The starting design was a nanobody (VHH) that sat across a helix and a strand of its target, a DUF6894 family protein from Rhizobium.

Target sequence: MSTTRCGRFFFNIRSEQDLIRDYSGSVLPDIETAISAALVGGLQIRPDAGCLRHPQQFEITSEDGKLVAIVPIDY

Starting nanobody: QLQLVESGGGLVQAGGSLRLSCTASGSILAQGWFRQGPGKEREFVAYIVVSGGLTYYADSVKGRFTISRDNAKNTLYLQMNSLKSEDTAVYYCAAVEKKDLDVSRVWGKGTRVTVSS

The predicted pose of the binder on its target:
Amino acid sequence: MSTTRCGRFFFNIRSEQDLIRDYSGSVLPDIETAISAALVGGLQIRPDAGCLRHPQQFEITSEDGKLVAIVPIDY
Amino acid sequence: QLQLVESGGGLVQAGGSLRLSCTASGSILAQGWFRQGPGKEREFVAYIVVSGGLTYYADSVKGRFTISRDNAKNTLYLQMNSLKSEDTAVYYCAAVEKKDLDVSRVWGKGTRVTVSS
């Protein structure tokens, strides 16, 4: 049962020197699902949103604050 | 080094079908298809997560295309039905790998699909 291994993952977004933090997080069954959510979510992020060069990557952290994956945002 | 080998492209009449294949040479988390039509930006087509088999489709192909994997062969398939001229593109296989913390996407060379009227 994937629910017995569920964890909360936080999808922080790095843009140049800025880090936009996800303070809520999402409860997901495993890290592979979290990585996949970031990949799909990244497809919806425009590379030239406003004045930013473009968002570069998700930095996924687990509930204990540990960085568990760095997922690039590209189209 | 992870490598992707695509096949299955060709010329097909509108309304017809094609099946694309993509075999990966190493361990991957997810695989998918993107396409680039003449004069257009590359666009997402479909994606499948190896763990659990979750799939995602672009709205433009929902109901017509089916993505699947043979995990034993490490091979991705795209069944394309009811093809339209706007489906004409080079189709690129993409695979997702993780090394330590870093997730990266590796691209195939592409396979051309031409849909004629």

Residues are numbered sequentially along each chain, not by an antibody scheme. Nothing was measured in a lab: all structures and changes in binding are computed predictions.

Along the target's helix, nanobody L29 rested against E32, F34 and F44 covered L43, and Y47, Y56 and V96 gathered around L39 and V40. The nanobody's CDR3 loop followed the strand, where L101 and V103 formed backbone hydrogen bonds with target I70. Nanobody K98 lay against target I35 and A69 and hydrogen-bonded to the V68 backbone, while nanobody R105 made a salt bridge with target D74.

## Candidate 1: V96L+V103L

Computed binding fell sharply with V96L+V103L. Nanobody V96 had touched target L39, and V103 had nestled among target I35, I70 and V71. The candidate could not be placed reliably on the target. Leucine keeps valine's hydrophobic character but reaches farther, so crowding at either position is a possible cause.

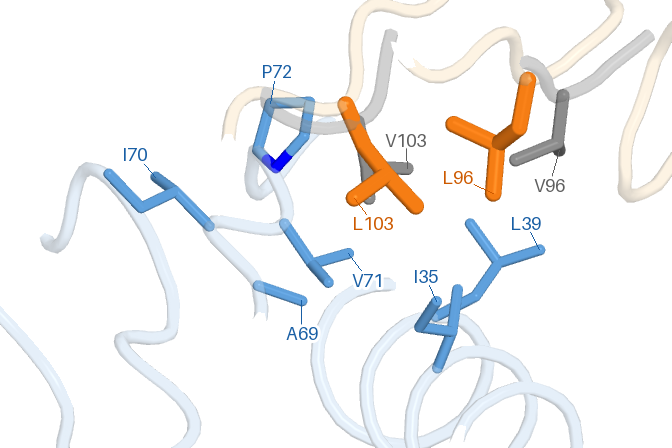
V96L and V103L near target I35, L39, I70 and V71, with old side chains in gray, new ones in orange and target residues in blue. The close-ups each come from a single predicted structure, whose polar contacts are dashed; only those that persist from model to model count as bonds in the text.

## Candidate 2: V49S+K98V

V49S+K98V lowered computed binding. Nanobody position 49 only grazed target S36, as either valine or serine. The visible loss was at 98, where valine hardly reached target I35 and gave up lysine's contact with A69 and hydrogen bond to V68. That suggests a need for length at 98, although the serine may also have contributed.

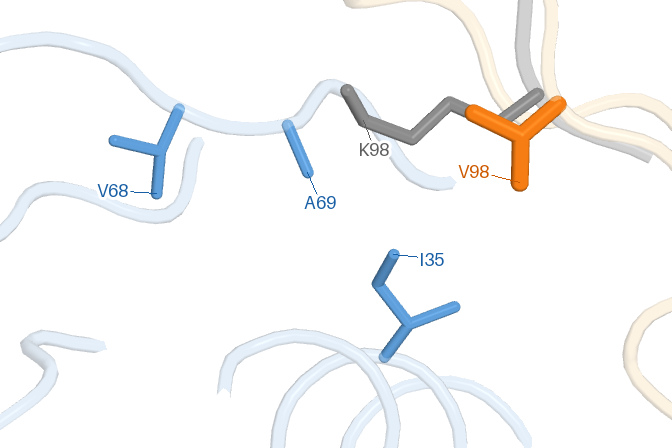
K98V beside target I35, V68 and A69.

## Candidate 3: D102R

D102R left computed binding about level. The aspartate had only brushed target I70, whereas arginine lay against it. Neither the closer contact nor the reversed charge brought a clear net benefit, and the starting nanobody remained the working design.

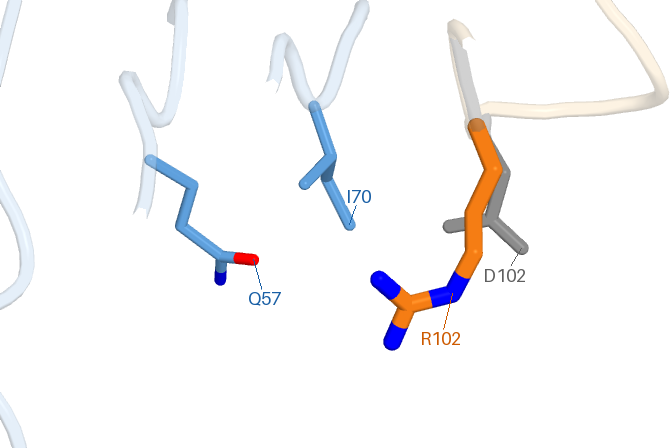
D102R with target Q57 and I70.

## Candidate 4: Y47R+Y56A

With Y47R+Y56A, computed binding went down. Both new side chains still touched target V40, but R47 traded the tyrosine's contact with target L39 for a hydrogen bond to S36. Nanobody F44 also came away from target L43. A new polar bond was apparently poor compensation for removing aromatic rings from this hydrophobic face of the helix.

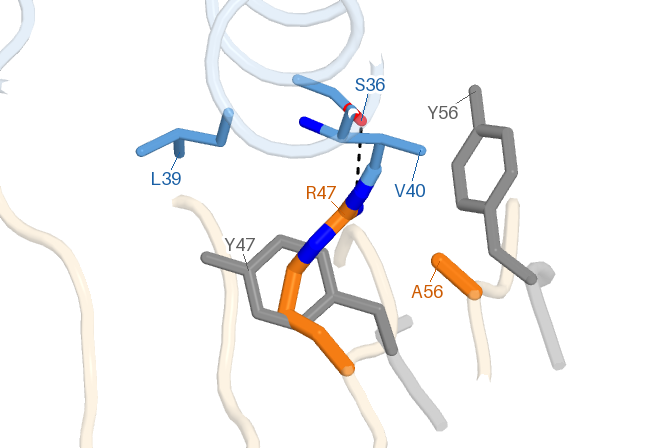
Y47R and Y56A near target S36, L39 and V40.

## Candidate 5: V96M+L101K

Computed binding declined with V96M+L101K. Methionine kept the contact with target L39. Lysine at 101 preserved the backbone hydrogen bond to target I70 and still touched L67 and V68, but no longer packed against I70. Elsewhere, nanobody K98 lost its hold on target V68 and A69, while R105 gained packing against target D74. A charged side chain may suit the nonpolar strand poorly, though its effect was not isolated.

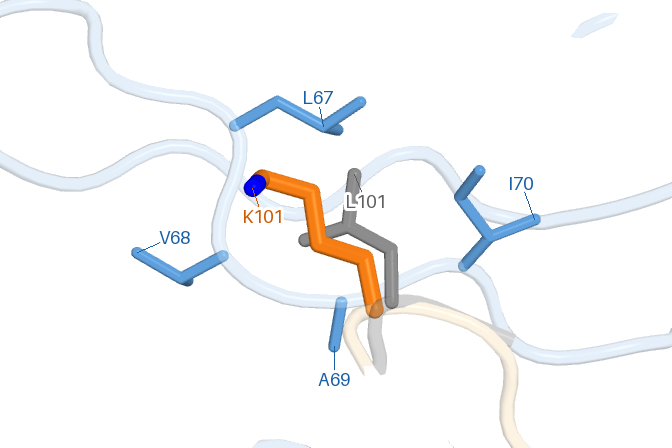
L101K alongside target L67, V68, A69 and I70.

## Candidate 6: V49I+V103I

The pair V49I+V103I sent computed binding down. Locally, little looked amiss: I49 made fuller contact with target S36, and I103 kept the valine's contacts and backbone hydrogen bond. However, nanobody K98 again lost its links to target V68 and A69. Extra bulk at 103 may have disturbed the loop, but the contacts do not settle the cause.

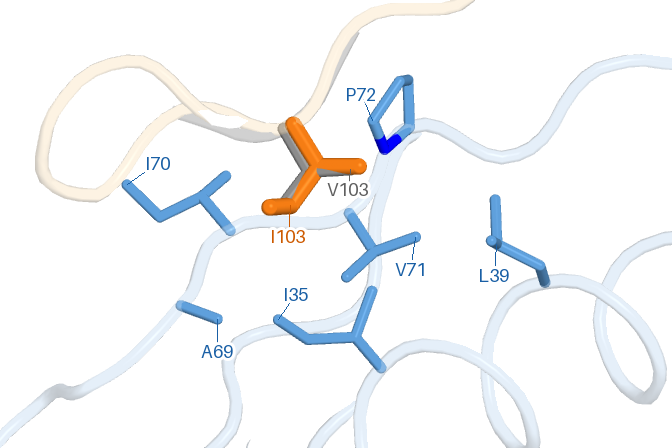
V103I among target I35, L39, I70 and V71.

## Candidate 7: V49I+V96D

V49I+V96D raised computed binding and became the working design. I49 now reached target V40 as well as S36, and D96 stayed against target L39. The whole nanobody shifted: its R42 met target Y75, its Y47 reached target L43, and its R105 hydrogen-bonded to the backbone of target D74. In exchange, K98 let go of target V68 and A69, and L101 stopped packing against target I70.

Isoleucine plausibly filled space along the helix, while aspartate is an unexpected partner for a leucine. Since V49I also appeared in the previous candidate, the gain may depend on the pairing and the new pose, and neither substitution can take the credit alone.

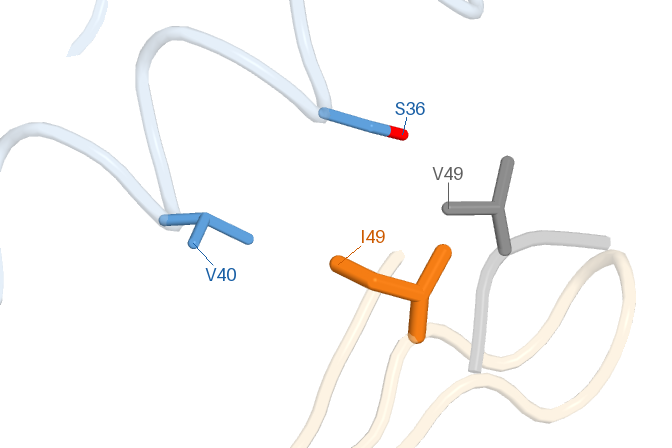
V49I next to target S36 and V40.

## Candidate 8: I49S+Y56K

Computed binding dropped with I49S+Y56K. Serine lost target V40 and only skimmed S36, although K56 kept V40 and added target Q44. Farther away, nanobody L29 gained target I35, but V103 left target P72, and R105 and W107 lost hydrogen bonds to target D74. Thinner hydrophobic cover on the helix may have loosened the other end of the interface too.

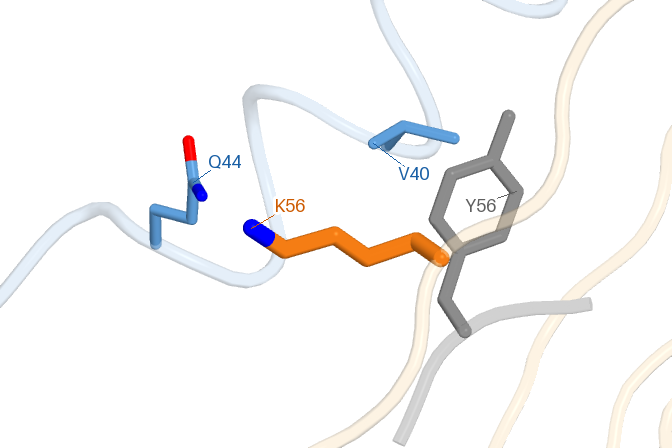
Y56K with target V40 and Q44.

## Candidate 9: L101W+R105G

L101W+R105G brought a steep fall in computed binding. Nanobody L101 had rested on target L67 and V68, and R105 had held target D74. No dependable pose emerged for the candidate. Tryptophan could be too bulky for the strand, and glycine removes the side chain that met D74, so either could be responsible.

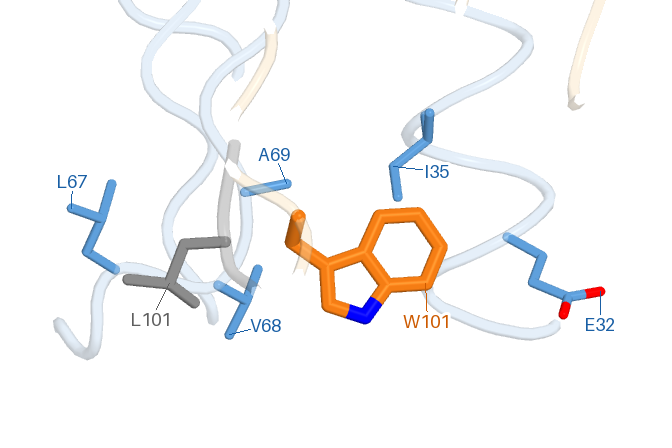
L101W laid onto the earlier design's pose, near target E32, I35, L67 and V68.

## Candidate 10: R105M

On its own, R105M cut computed binding heavily. Arginine had lain against target D74 and hydrogen-bonded to its backbone; with methionine, the nanobody's position became uncertain. Methionine is also long and flexible, but has no charge and no side-chain hydrogen bond donor, which suggests that arginine's polar tip was what mattered.

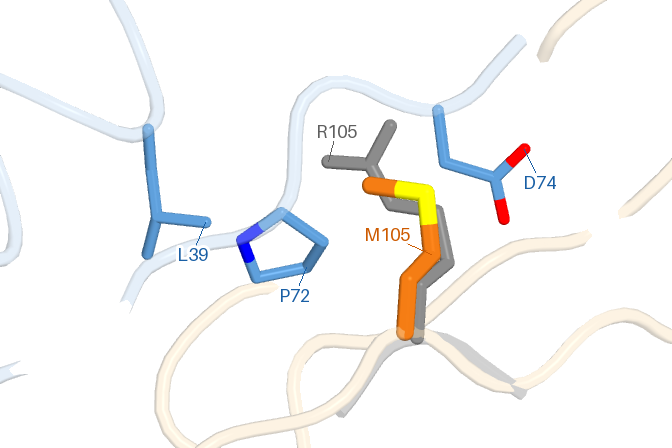
R105M overlaid on the earlier design's pose, with target L39, P72 and D74.

## Candidate 11: K98R

Computed binding went up with K98R, which was carried into the working design. Lysine and arginine both leaned on target I35, so the contacts alone do not explain the gain. Arginine keeps the positive charge and spreads it over a broader, farther-reaching group, which might better complement nearby target E32.

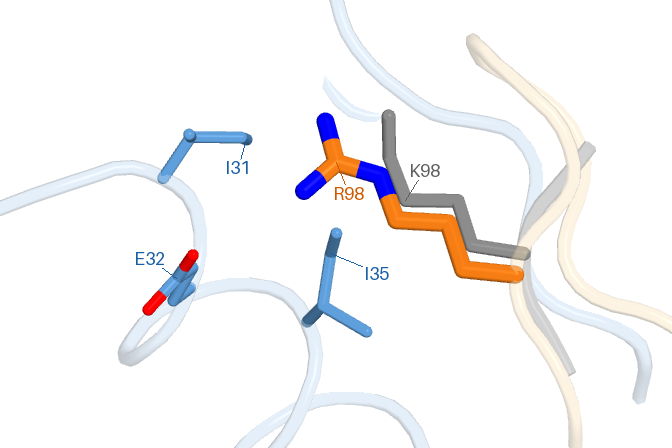
K98R beside target I31, E32 and I35.

## Candidate 12: D102N+R105A

D102N+R105A drove computed binding far down. The candidate had no trustworthy pose to inspect. Nanobody D102 had made only glancing contact with target I70, whereas R105 had hydrogen-bonded to the backbone of target D74. Given the result for R105M, losing the arginine is the likelier cause.

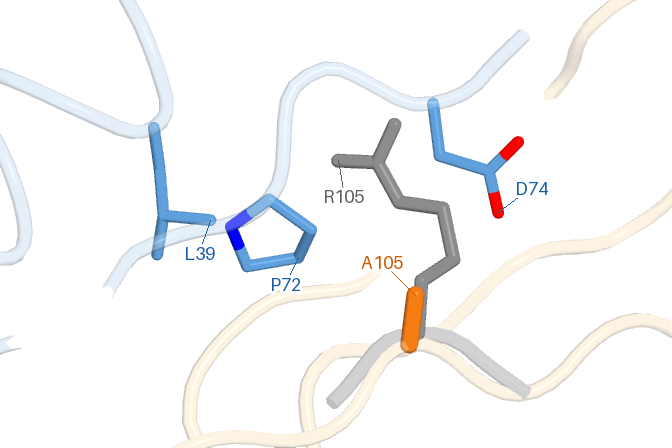
R105A placed on the earlier design's pose, near target L39, P72 and D74.

## Candidate 13: R98E+V103I

Computed binding decreased with R98E+V103I. Glutamate scarcely touched target I35, where arginine had packed, and it brought a negative charge near target E32. Isoleucine at 103 retained target I35, V71 and P72, along with the backbone bond to I70. Charge repulsion is a reasonable guess, but V103I had been part of an earlier decline and may share the blame.

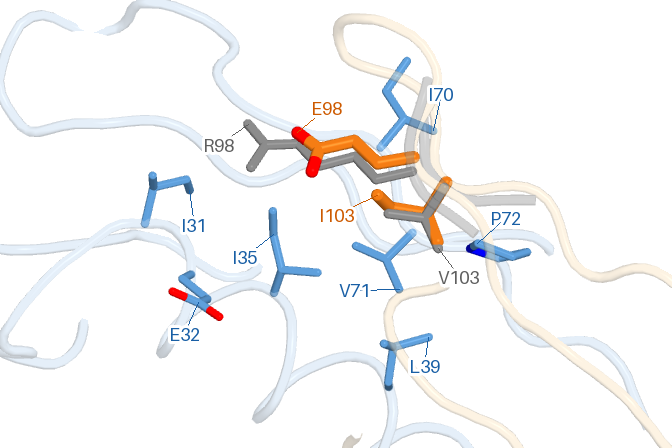
R98E and V103I with target E32, I35, I70, V71 and P72.

## Candidate 14: R98L+L101V

R98L+L101V reduced computed binding. The contacts gave little clue why: L98 still met target I35, and V101 kept both target V68 and the backbone hydrogen bond to I70. The missing positive charge at 98 or the smaller side chain at 101 could have mattered even with the same neighbors.

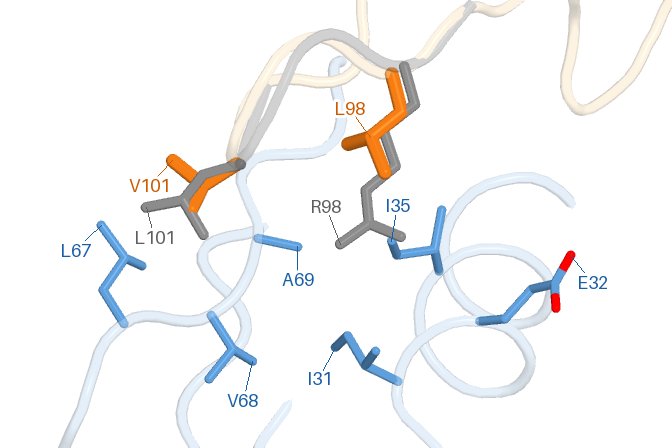
R98L and L101V near target E32, I35, L67 and V68.

## Candidate 15: Y56F+V103M

Computed binding plunged with Y56F+V103M. Nanobody Y56 had covered target V40, and V103 had fitted against target I35, V71 and P72, but the new complex was too uncertain to read. Phenylalanine removes only a hydroxyl, while methionine puts a longer chain where the backbones pair. That makes V103M the more natural suspect, without clearing Y56F.

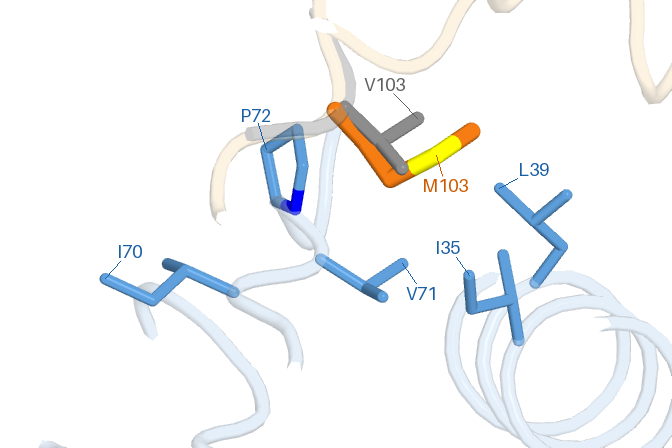
V103M among target I35, L39, I70, V71 and P72.

## Candidate 16: Y47H

Y47H caused a large drop in computed binding. Tyrosine had covered target L39 and L43; histidine instead touched V40 and S36, hydrogen-bonding to the latter. Other contacts rearranged along the helix, and nanobody R42, I49 and V103 lost target Y75, V40 and P72, respectively. The smaller, more polar ring seems a poor replacement over the target's leucines.

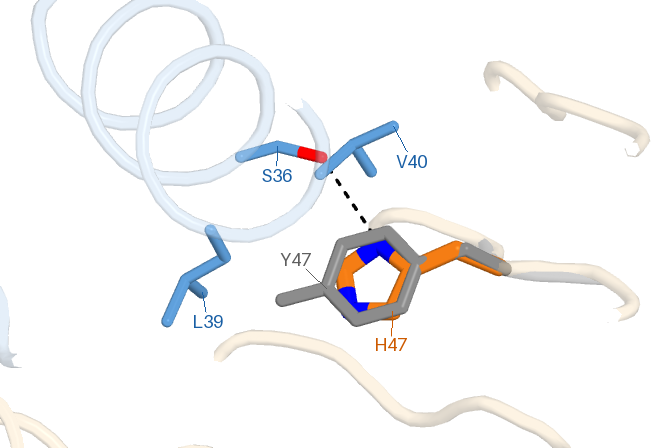
Y47H near target S36, L39 and V40, with the old nanobody laid onto the new pose.

## Candidate 17: R98G

With R98G, computed binding went down markedly. Arginine had rested on target I35, but glycine made no lasting contact with the target, and the nanobody moved. Removing the side chain takes away both packing and charge, and glycine may also have made the loop more flexible.

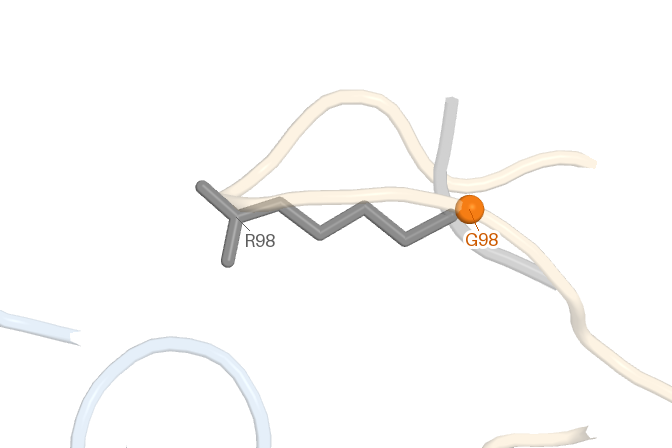
R98G, with the old nanobody laid onto the new pose and no target residue close enough to draw.

## Candidate 18: L101I+D102R

Computed binding rose with L101I+D102R, and both substitutions joined the working design. Where leucine had packed only against target V68, isoleucine spanned L67, V68 and I70 and kept the backbone hydrogen bond. R102 also settled against target I70, which aspartate had merely brushed.

Isoleucine branches close to the backbone and favors extended conformations, so it may suit pairing with a strand. The earlier neutral result for D102R points toward L101I, but it came from a different working design, and the two could have acted together.

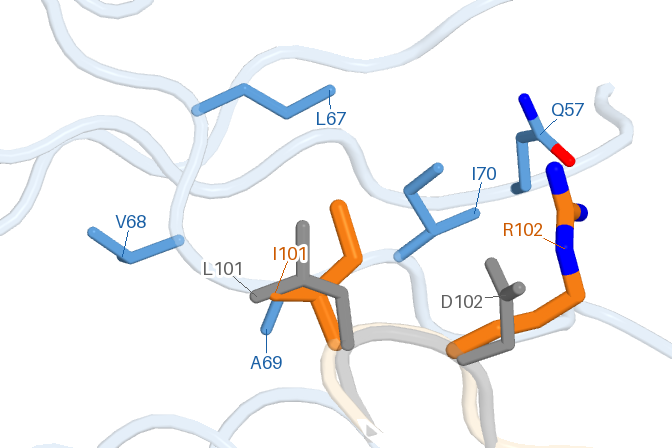
L101I and D102R alongside target Q57, L67, V68 and I70.

## Candidate 19: Y47R

Y47R lowered computed binding substantially and was not kept. Arginine held on to target L43 but lost L39. Nanobody F34, R42 and I49 also parted from target L43, Y75 and S36, respectively. Every replacement tried at 47 gave up L39, suggesting that tyrosine's broad ring both covered that residue and steadied the surrounding interface.

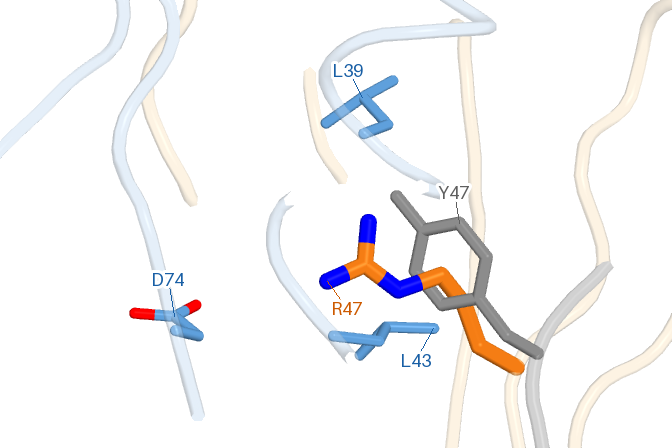
Y47R with target L39, L43 and D74.

## The final design

The best design was candidate 18, carrying V49I+V96D+K98R+L101I+D102R. Its computed binding was far above that of the starting nanobody, and its interface was predicted with confidence.

Final sequence: QLQLVESGGGLVQAGGSLRLSCTASGSILAQGWFRQGPGKEREFVAYIIVSGGLTYYADSVKGRFTISRDNAKNTLYLQMNSLKSEDTAVYYCAADERKDIRVSRVWGKGTRVTVSS

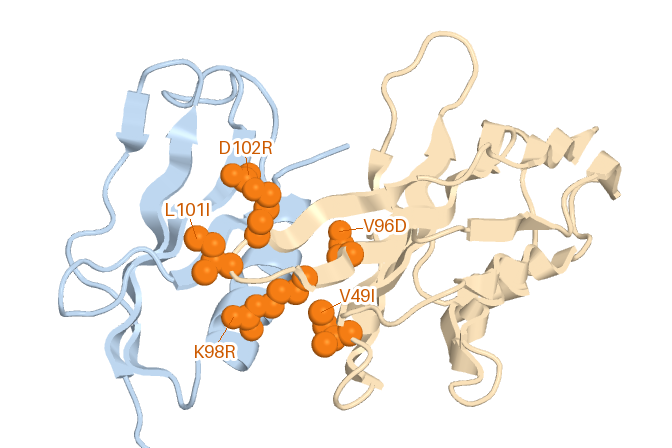
The whole final complex, with the target in pale blue, the nanobody in pale orange and side chains that differ from the start as orange spheres.

## What this target wants

On the target's helix, the predictions favor broad hydrophobic cover. Tyrosine at nanobody 47 spanned target L39 and L43, supported by F34 and F44 on L43, while I49 and Y56 covered target V40. Histidine and arginine at 47 fared poorly, even when they gained a hydrogen bond. Nanobody D96 also sat on target L39, but its value was seen only together with I49.

Along the strand, they favor backbone pairing with target I70 through compact, branched side chains: isoleucine at nanobody 101 and valine at 103. Every candidate that enlarged 103 lost computed binding, though each carried another substitution. Position 102 looked more forgiving, accepting aspartate or arginine.

At the edges, they favor arginines facing the target's acidic residues. In the final design, nanobody R98 lay on target I35 and formed a salt bridge with E32. Nanobody R105 and W107 hydrogen-bonded to target D74, and R42 to the backbone of target Y75. The clearest things to avoid, each a large predicted loss from a single substitution, are removing the side chain at 98, giving up the charged, hydrogen-bonding tip at 105, and replacing the tyrosine at 47 with something more polar.